User: How does this nanobody sit on its target, a poly(A) polymerase sequence from Bacillota?

Target: MKVQKKLKRKIEPVHFLKAVNRCKGEVVLTTLEGDCLNLKSTLSRYIFAVNVEQKEFPKSEVCFEEGDYDFIREYLI

Starting nanobody: QVQLVESGGGLVQAGGSLRLSCAASGYTSSIAARGWYRQAPGKERELVAGILDRTGATYYADSVKGRFTISRDNAKNTVYLQMNSLKPEDTAVYYCAAVDRERPNLYYWGQGTQVTVSS

The predicted pose of the binder on its target:
């Protein structure tokens, strides 16, 4: 079952992406502008990592499998 | 379905510049992000630069930062890679790639364009 939660405003992107790697399902971030970033794909995760610290991704939402919540919960609101 | 066509590769002297183009056609509204990968002989393909389709947020590999610029022309459905201060180690086949917004594991790839930088 897919769950959607907001990403915290201040996160350490390398630590978050390592946690995403532990998830069994897809982890997809959606921006307010409508970009969809699969954080397990190289292109999307690299764009995410360098831009999350530059305030490009305010109020982004993360969609993931419910069973993966414990891996990434500390980064979500 | 989306098709990507690269152009602009060629032979150039070290220190020179090239501009690569990647024109997208088909159902291009489904594209979430575009980027350039390169593969040198005997090496694995590596991500060089990327850009998000909506916000325009960018990524550059450390090896090209400050020398390469990715940009887009939404009216032409085209992304560009301006490559300045080229070095022999930039020699590779450059591939345009796009990621689908609804099926995020779905990548579209161009045919590749050769860039050769002689010393």
């Amino acid at each position: 079952m897919k769950v959607q939660k907001k990403l915290k405003r201040k996160i350490e992107p390398v630590h978050f992406l390592k946690a995403v790697n532990r998830c069994k399902g897809e982890v997809v971030l959606t921006t307010l502008e409508g970009d969809c970033l699969n954080l397990k794909s190289t292109l999307s995760r690299y764009i995410f990592a360098v831009n999350v610290e530059q305030k490009e991704f305010p109020k982004s939402e993360v969609c993931f499998e419910e069973g993966d919540y414990d891996f990434i919960r500390e980064y979500l609101i | 379905q989306v098709q990507l066509v690269e152009s602009g590769g060629g032979l150039v002297q070290a220190g020179g510049s090239l501009r690569l183009s990647c024109a997208a056609s088909g159902y291009t509204s489904s594209i979430a992000a575009r980027g350039w990968y390169r593969q040198a002989p005997g090496k694995e393909r590596e991500l060089v630069a990327g850009i998000l389709d909506r916000t325009g947020a960018t990524y550059y590999a450390d090896s090209v930062k400050g020398r390469f610029t990715i940009s887009r022309d939404n009216a032409k459905n085209t992304v560009y890679l301006q490559m300045n201060s080229l070095k022999p180690e930039d020699t590779a086949v450059y591939y345009c790639a796009a990621v689908d917004r609804e099926r995020p594991n779905l990548y579209y790839w161009g045919q590749g364009t050769q860039v050769t930088v002689s010393s």

Expert: All structures and binding changes here are predictions, not measurements. Numbering is sequential along each chain, without an antibody scheme.

The binder's framework Leu47 and CDR2 Tyr59 cover a target helix around Tyr46, while its Leu52 nestles among target Asp35, Leu37, Ile47 and Phe57. Binder Arg54 and Thr55 hydrogen-bond to target Asp35, and CDR3 reaches target Glu26, Asn38 and Ser41.

User: In CDR1, binder Arg34 grazes target Leu43. Is p.Arg34Val likely to reinforce the interaction?

Expert: No, it is likely left as is. Valine also just brushes Leu43, so this side chain probably contributes little. The starting design remains the incumbent.

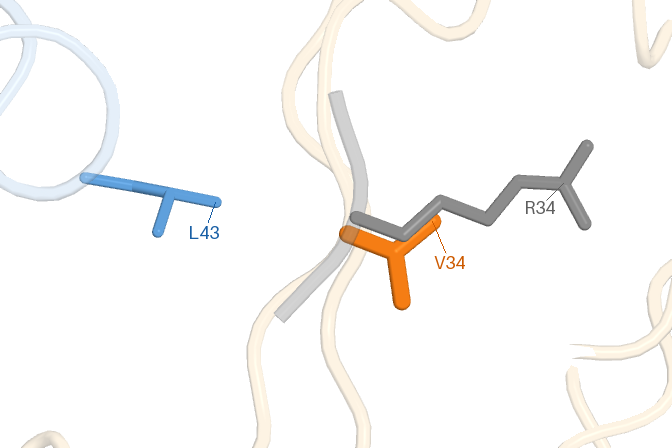
The p.Arg34Val edit near target Leu43, with the old side chain gray, the new one orange and target residues blue. Throughout, dashed lines are the polar contacts of just the one model drawn; a bond that most other predictions lack is treated as absent in the text.

User: Binder Ala32 skims target Asp35 and Cys36, and binder Ile51 skims target Ile47. What is the impact of p.Ala32Lys with p.Ile51Val?

Expert: Predicted binding strength decreases. The variant has no reliable pose, so neither edit can be singled out.

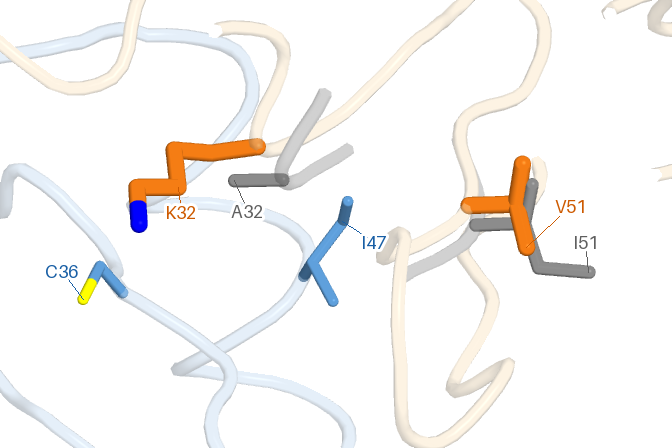
The p.Ala32Lys and p.Ile51Val edits with target Cys36 and Ile47.

User: Binder Gly35 grazes target Leu43, and Leu52 fills its largely hydrophobic niche. Is binding better or worse with p.Gly35Pro and p.Leu52Ile?

Expert: Far worse, by prediction, and the pose is uncertain. Proline may strain the backbone, or isoleucine may fit poorly.

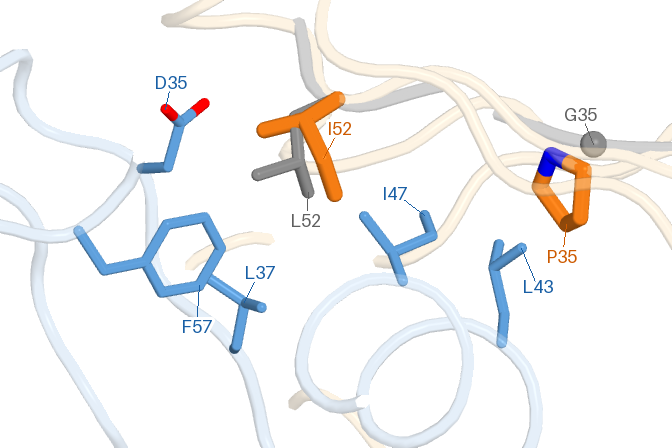
The p.Gly35Pro and p.Leu52Ile variant laid onto the incumbent's pose, with target Leu37, Leu43 and Ile47.

User: Does p.Leu52Ile alone, in that same niche, improve on the incumbent?

Expert: No, predicted binding declines, again without a dependable pose. The residues are isomers, so shape seems to matter beyond hydrophobicity. The drop is smaller than before, suggesting that proline adds harm.

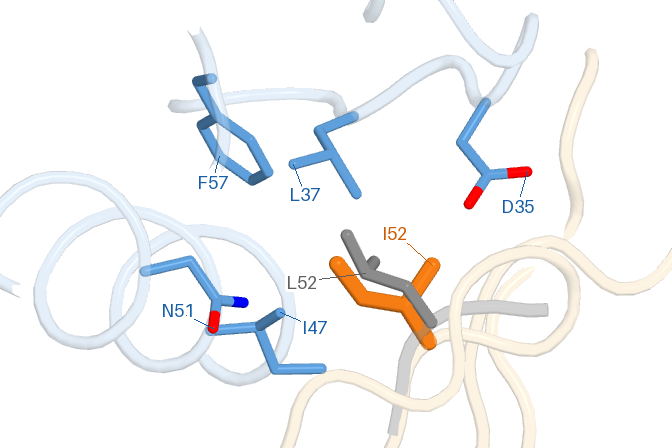
The p.Leu52Ile edit among target Asp35, Leu37, Ile47 and Phe57.

User: Binder Ala32 skims target Asp35 and Cys36, and binder Gly50 lightly meets target Leu43 and Ile47. Are p.Ala32Gly and p.Gly50Phe likely to reinforce the interaction?

Expert: No, it is likely badly undermined. No trustworthy pose emerges. A ring at position 50 may crowd the helix, though the edits cannot be separated.

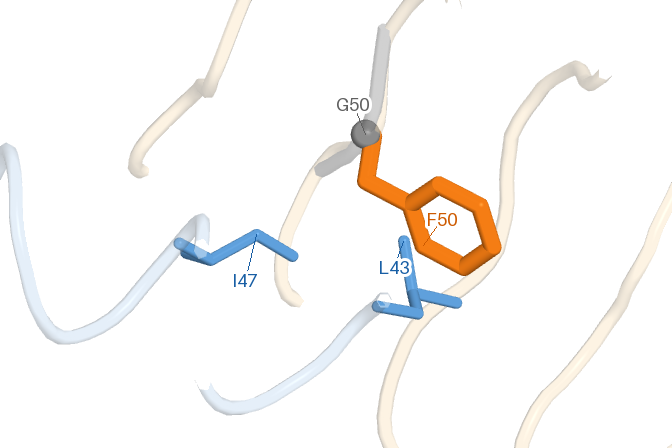
The p.Gly50Phe edit laid onto the incumbent's pose, by target Leu43 and Ile47.

User: Binder Asp53 makes glancing contact with target Asp35. How does p.Asp53Ser affect binding strength?

Expert: It is predicted to be essentially unaffected. Ser53's backbone hydrogen-bonds to Asp35, and binder Arg54 gains contact with target Gly34, but the incumbent stays.

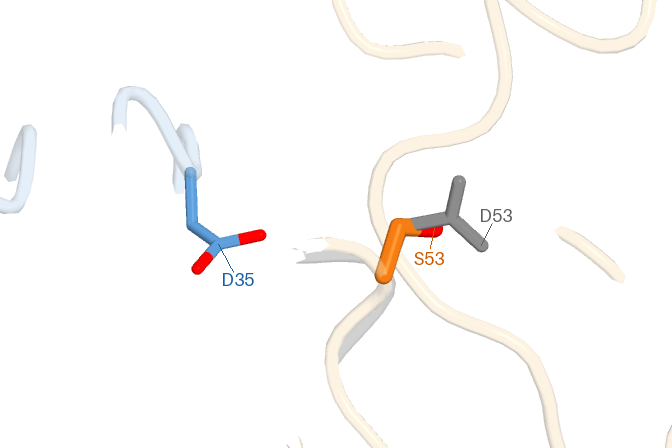
The p.Asp53Ser edit beside target Asp35.

User: Binder Ala57 rests on target Asn51. With p.Ala57Leu, plus p.Asp53Arg beside target Asp35, does the variant bind better or worse than the incumbent?

Expert: Better, in the prediction, and this becomes the incumbent. Leu57 keeps Asn51 and reaches target Phe57, which binder Leu52 gives up. Arg53 makes the backbone bond that serine made without benefit, so the gain may come from leucine's larger surface or from positive charge near an acidic patch.

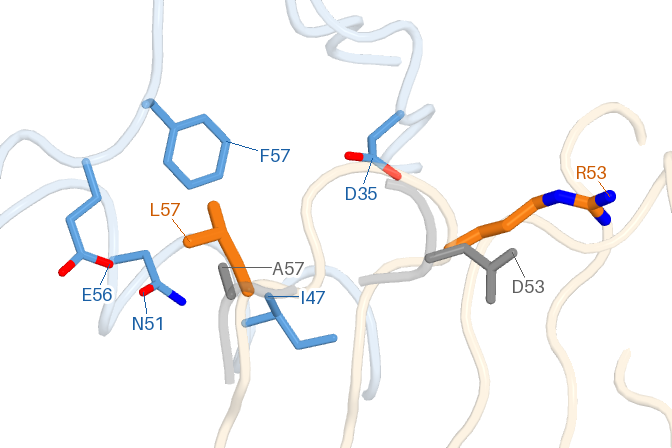
The p.Asp53Arg and p.Ala57Leu edits with target Asp35, Asn51 and Phe57.

User: In CDR3, binder Val99 lies against target Leu43. Does p.Val99Asp improve binding?

Expert: Yes, predicted binding improves, and the edit is kept. Asp99 hydrogen-bonds to target Ser41 and Ser44, whose hydroxyls are natural partners for a carboxylate. That apparently outweighs binder Tyr107 losing its bond to the Leu43 backbone.

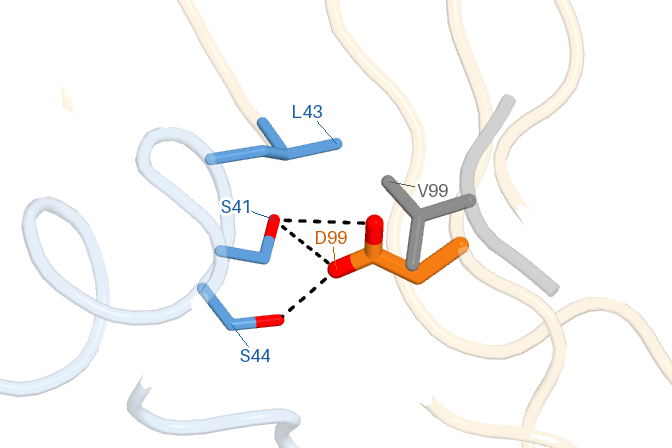
The p.Val99Asp edit with target Ser41, Leu43 and Ser44.

User: Binder Ala32 now rests on target Cys36, and Asp99 holds those serines. Are p.Ala32Val and p.Asp99Ser likely to reinforce the interaction?

Expert: No, it is likely greatly undermined. Val32 keeps Cys36, but Ser99 makes no lasting contact, and binder Arg53 loses its bond to target Asp35. Losing the carboxylate is a plausible cause, though valine may contribute.

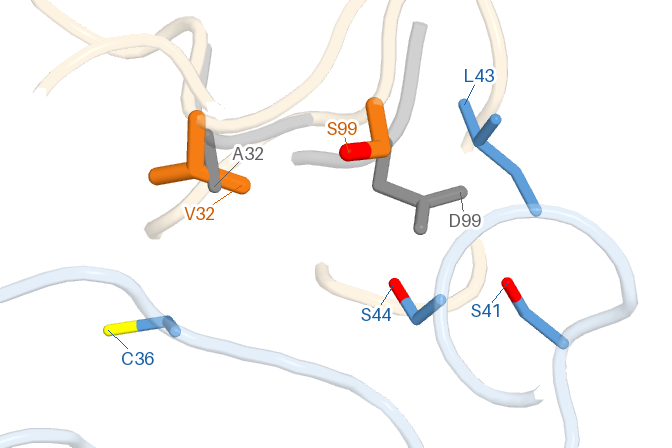
The p.Ala32Val and p.Asp99Ser edits with target Cys36, Ser41 and Ser44.

User: Binder Thr55 touches target Glu33 and hydrogen-bonds to target Asp35. What is the impact of p.Thr55Ser?

Expert: Predicted binding strength is about unchanged, so the incumbent stands. Serine preserves the Asp35 bonds and adds a backbone bond to Glu33, suggesting that threonine's methyl is dispensable.

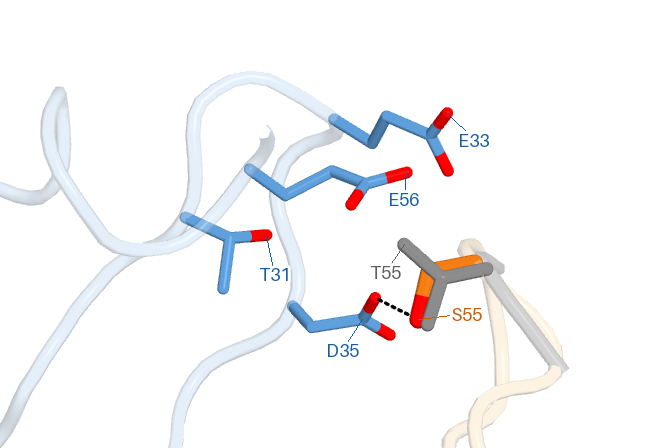
The p.Thr55Ser edit with target Glu33 and Asp35.

User: Binder Asn105 now leans on target Glu26. Does p.Asn105Ser leave binding better or worse?

Expert: Better, as modelled, and it is carried forward. Ser105 has no persistent target contact, so the contacts do not explain the gain.

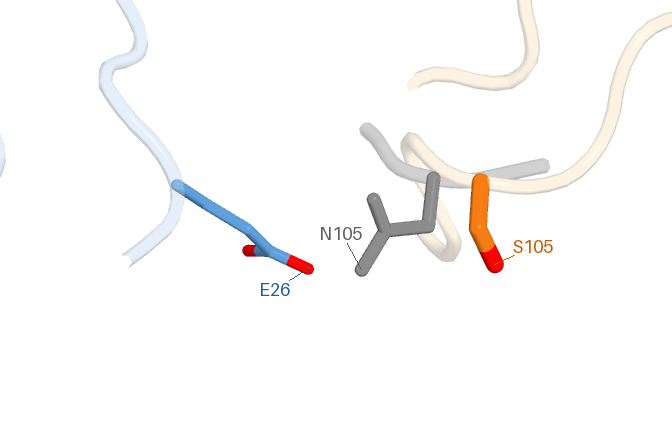
The p.Asn105Ser edit near target Glu26.

User: Binder Ala33 touches target Leu43, and binder Tyr107 touches target Ser41. Do p.Ala33Ser and p.Tyr107Ser improve on the incumbent?

Expert: Yes, predicted binding improves, and both are kept. Ser33 stays against Leu43, while Ser107 has no stable contact. The ring seems unnecessary, but the source of the gain is unclear.

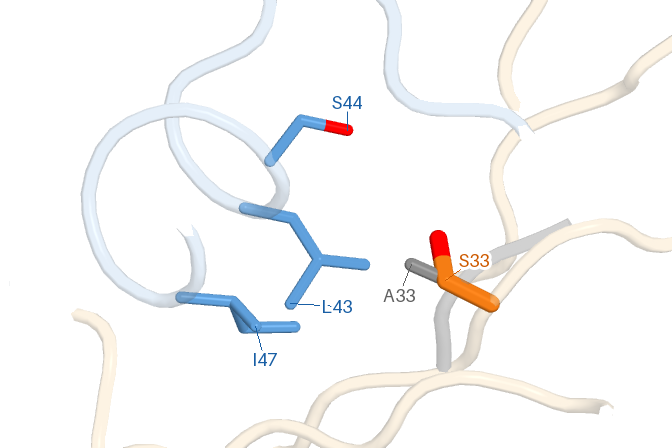
The p.Ala33Ser edit with target Leu43, Ser44 and Ile47.

User: Binder Leu52 sits against target Asp35, Leu37 and Ile47. Is p.Leu52Tyr likely to reinforce the interaction?

Expert: No, it is likely severely undermined. Tyrosine hydrogen-bonds to the backbone of target Ser44 and Phe48 but leaves Asp35, and binder Ala32 loses target Cys36. New bonds apparently cannot compensate for a poor fit in a site suited to leucine.

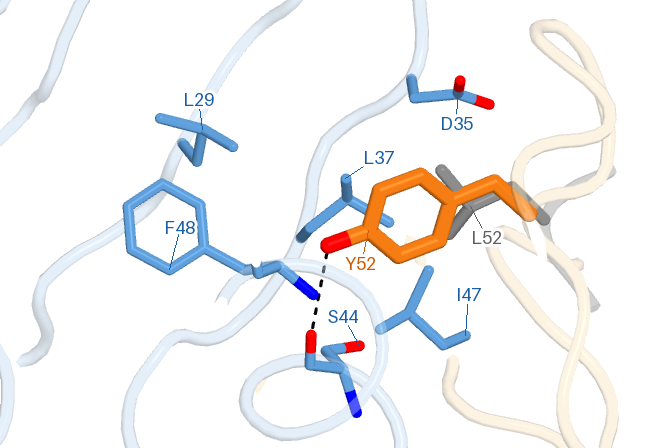
The p.Leu52Tyr edit among target Leu37, Ser44, Ile47 and Phe48.

User: Binder Gly50 grazes target Leu43 and Ile47, and binder Tyr59 covers target Tyr46, Ile47 and Val50. What do p.Gly50Tyr and p.Tyr59Asp do to binding strength?

Expert: It decreases sharply in the prediction, with no credible pose. Crowding at position 50, or a charge replacing the ring on a hydrophobic surface, could be responsible.

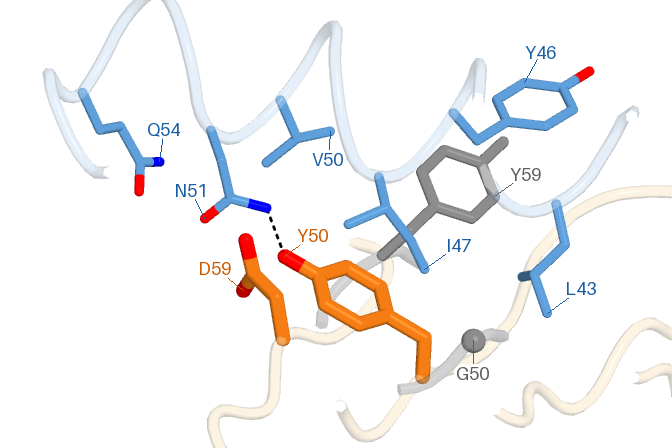
The p.Gly50Tyr and p.Tyr59Asp edits along target Leu43, Tyr46, Ile47 and Val50.

User: Binder Gly35 skims target Leu43, and binder Arg101 rests on target Cys36. Is binding better or worse with p.Gly35Thr and p.Arg101Asp?

Expert: Much worse, by prediction. Thr35 presses on Leu43, and Asp101 scarcely reaches Cys36. Binder Ala32 and Ser33 lose their contacts, and Asp99 loses target Ser41. Added bulk may displace CDR1, or the new negative charge may disfavor the acidic patch nearby.

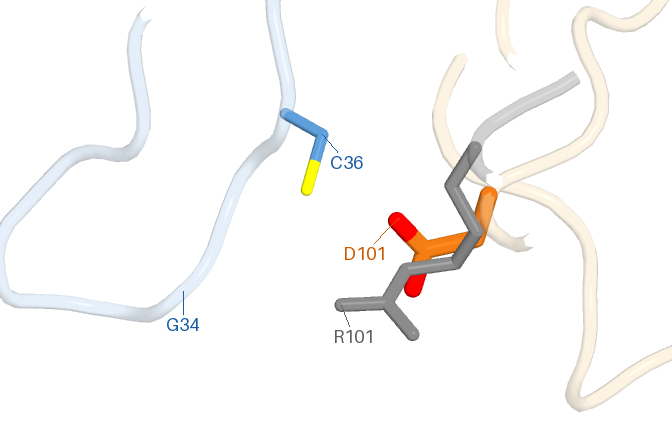
The p.Arg101Asp edit near target Gly34 and Cys36.

User: Binder Leu57 contacts target Asn51 and Phe57, while binder Asp99 bonds to target Ser41 and Ser44 and touches Leu43. Do p.Leu57Ala and p.Asp99Glu improve binding?

Expert: No, predicted binding declines. Glu99 retains aspartate's contacts, but Ala57 only brushes target Ile47 and Asn51, and binder Ser33 loses Leu43. Losing leucine's surface is a likely cost, although glutamate's length may also matter.

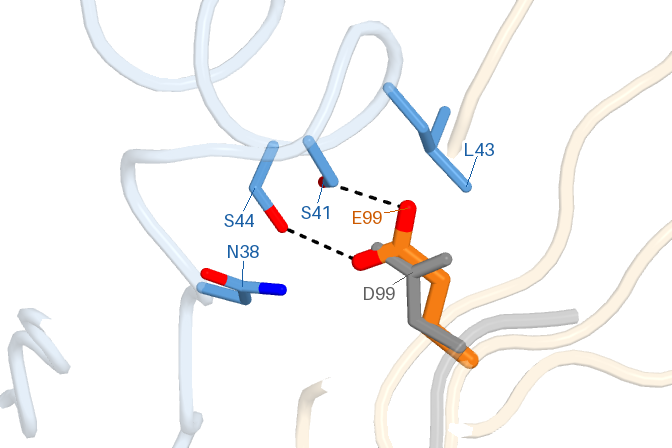
The p.Asp99Glu edit with target Ser41, Leu43 and Ser44.

User: Binder Leu52 meets target Asp35, Leu37 and Ile47, and Tyr59 covers the helix. Are p.Leu52Phe and p.Tyr59Ile likely to reinforce the interaction?

Expert: No, it is likely heavily undermined, and the pose is unresolved. Phenylalanine may misfit as tyrosine seems to, while isoleucine offers the helix less surface.

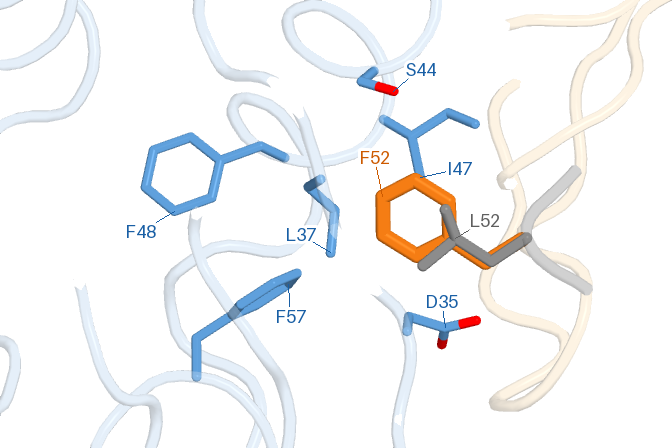
The p.Leu52Phe edit among target Asp35, Leu37 and Ile47.

User: Binder Pro104 lies on target Glu26, Val28 and Asn38, with a backbone bond to Asn38. What is the impact of p.Pro104Lys, with p.Leu52Asn in the niche by target Leu37?

Expert: Predicted binding strength decreases greatly. Asn52 bonds to the target's Cys36 backbone but loses Asp35 and Ile47. Lys104 bonds to target Lys24 and Glu26, but leaves Val28 and Asn38 and approaches the like-charged target Lys40. Lost hydrophobic contact and repulsion may both contribute.

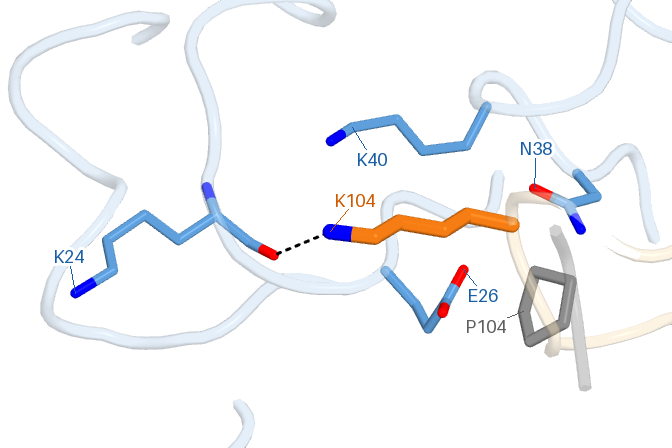
The p.Pro104Lys edit with target Lys24, Glu26, Asn38 and Lys40, the incumbent laid onto the new pose.

User: Which design is best overall, and what does this target want?

Expert: The best carries p.Ala33Ser, p.Asp53Arg, p.Ala57Leu, p.Val99Asp, p.Asn105Ser and p.Tyr107Ser. It is predicted to bind far better than the start, with a confidently modelled interface.

Final nanobody: QVQLVESGGGLVQAGGSLRLSCAASGYTSSIASRGWYRQAPGKERELVAGILRRTGLTYYADSVKGRFTISRDNAKNTVYLQMNSLKPEDTAVYYCAADDRERPSLSYWGQGTQVTVSS

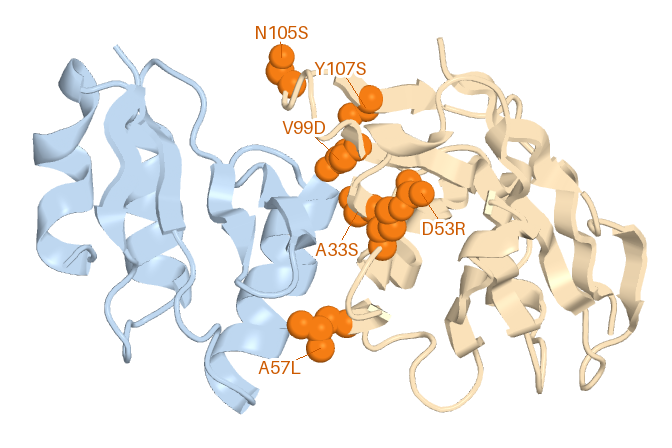
The final complex, with the target pale blue, the binder pale orange and side chains that differ from the start as orange spheres.

The predictions favor leucine at binder position 52, against target Leu37 and Ile47, and a carboxylate at 99 for target Ser41 and Ser44. They favor Arg53 and Leu57 as a pair, a small hydroxyl residue at 55 for target Asp35, and serine at 105 and, together, at 33 and 107. The preferred design also keeps Leu47 and Tyr59 on the helix, Arg101 on target Cys36 and Pro104 by target Val28 and Asn38.

They disfavor beta-branched or aromatic replacements for Leu52. On the weaker evidence of paired edits, they also disfavor asparagine there, enlarging Gly35 or Gly50, replacing Ala32 or Tyr59, an acid at 101 and lysine at 104. Extra hydrogen bonds are no guarantee of a predicted gain, especially where they come at the expense of a snug fit.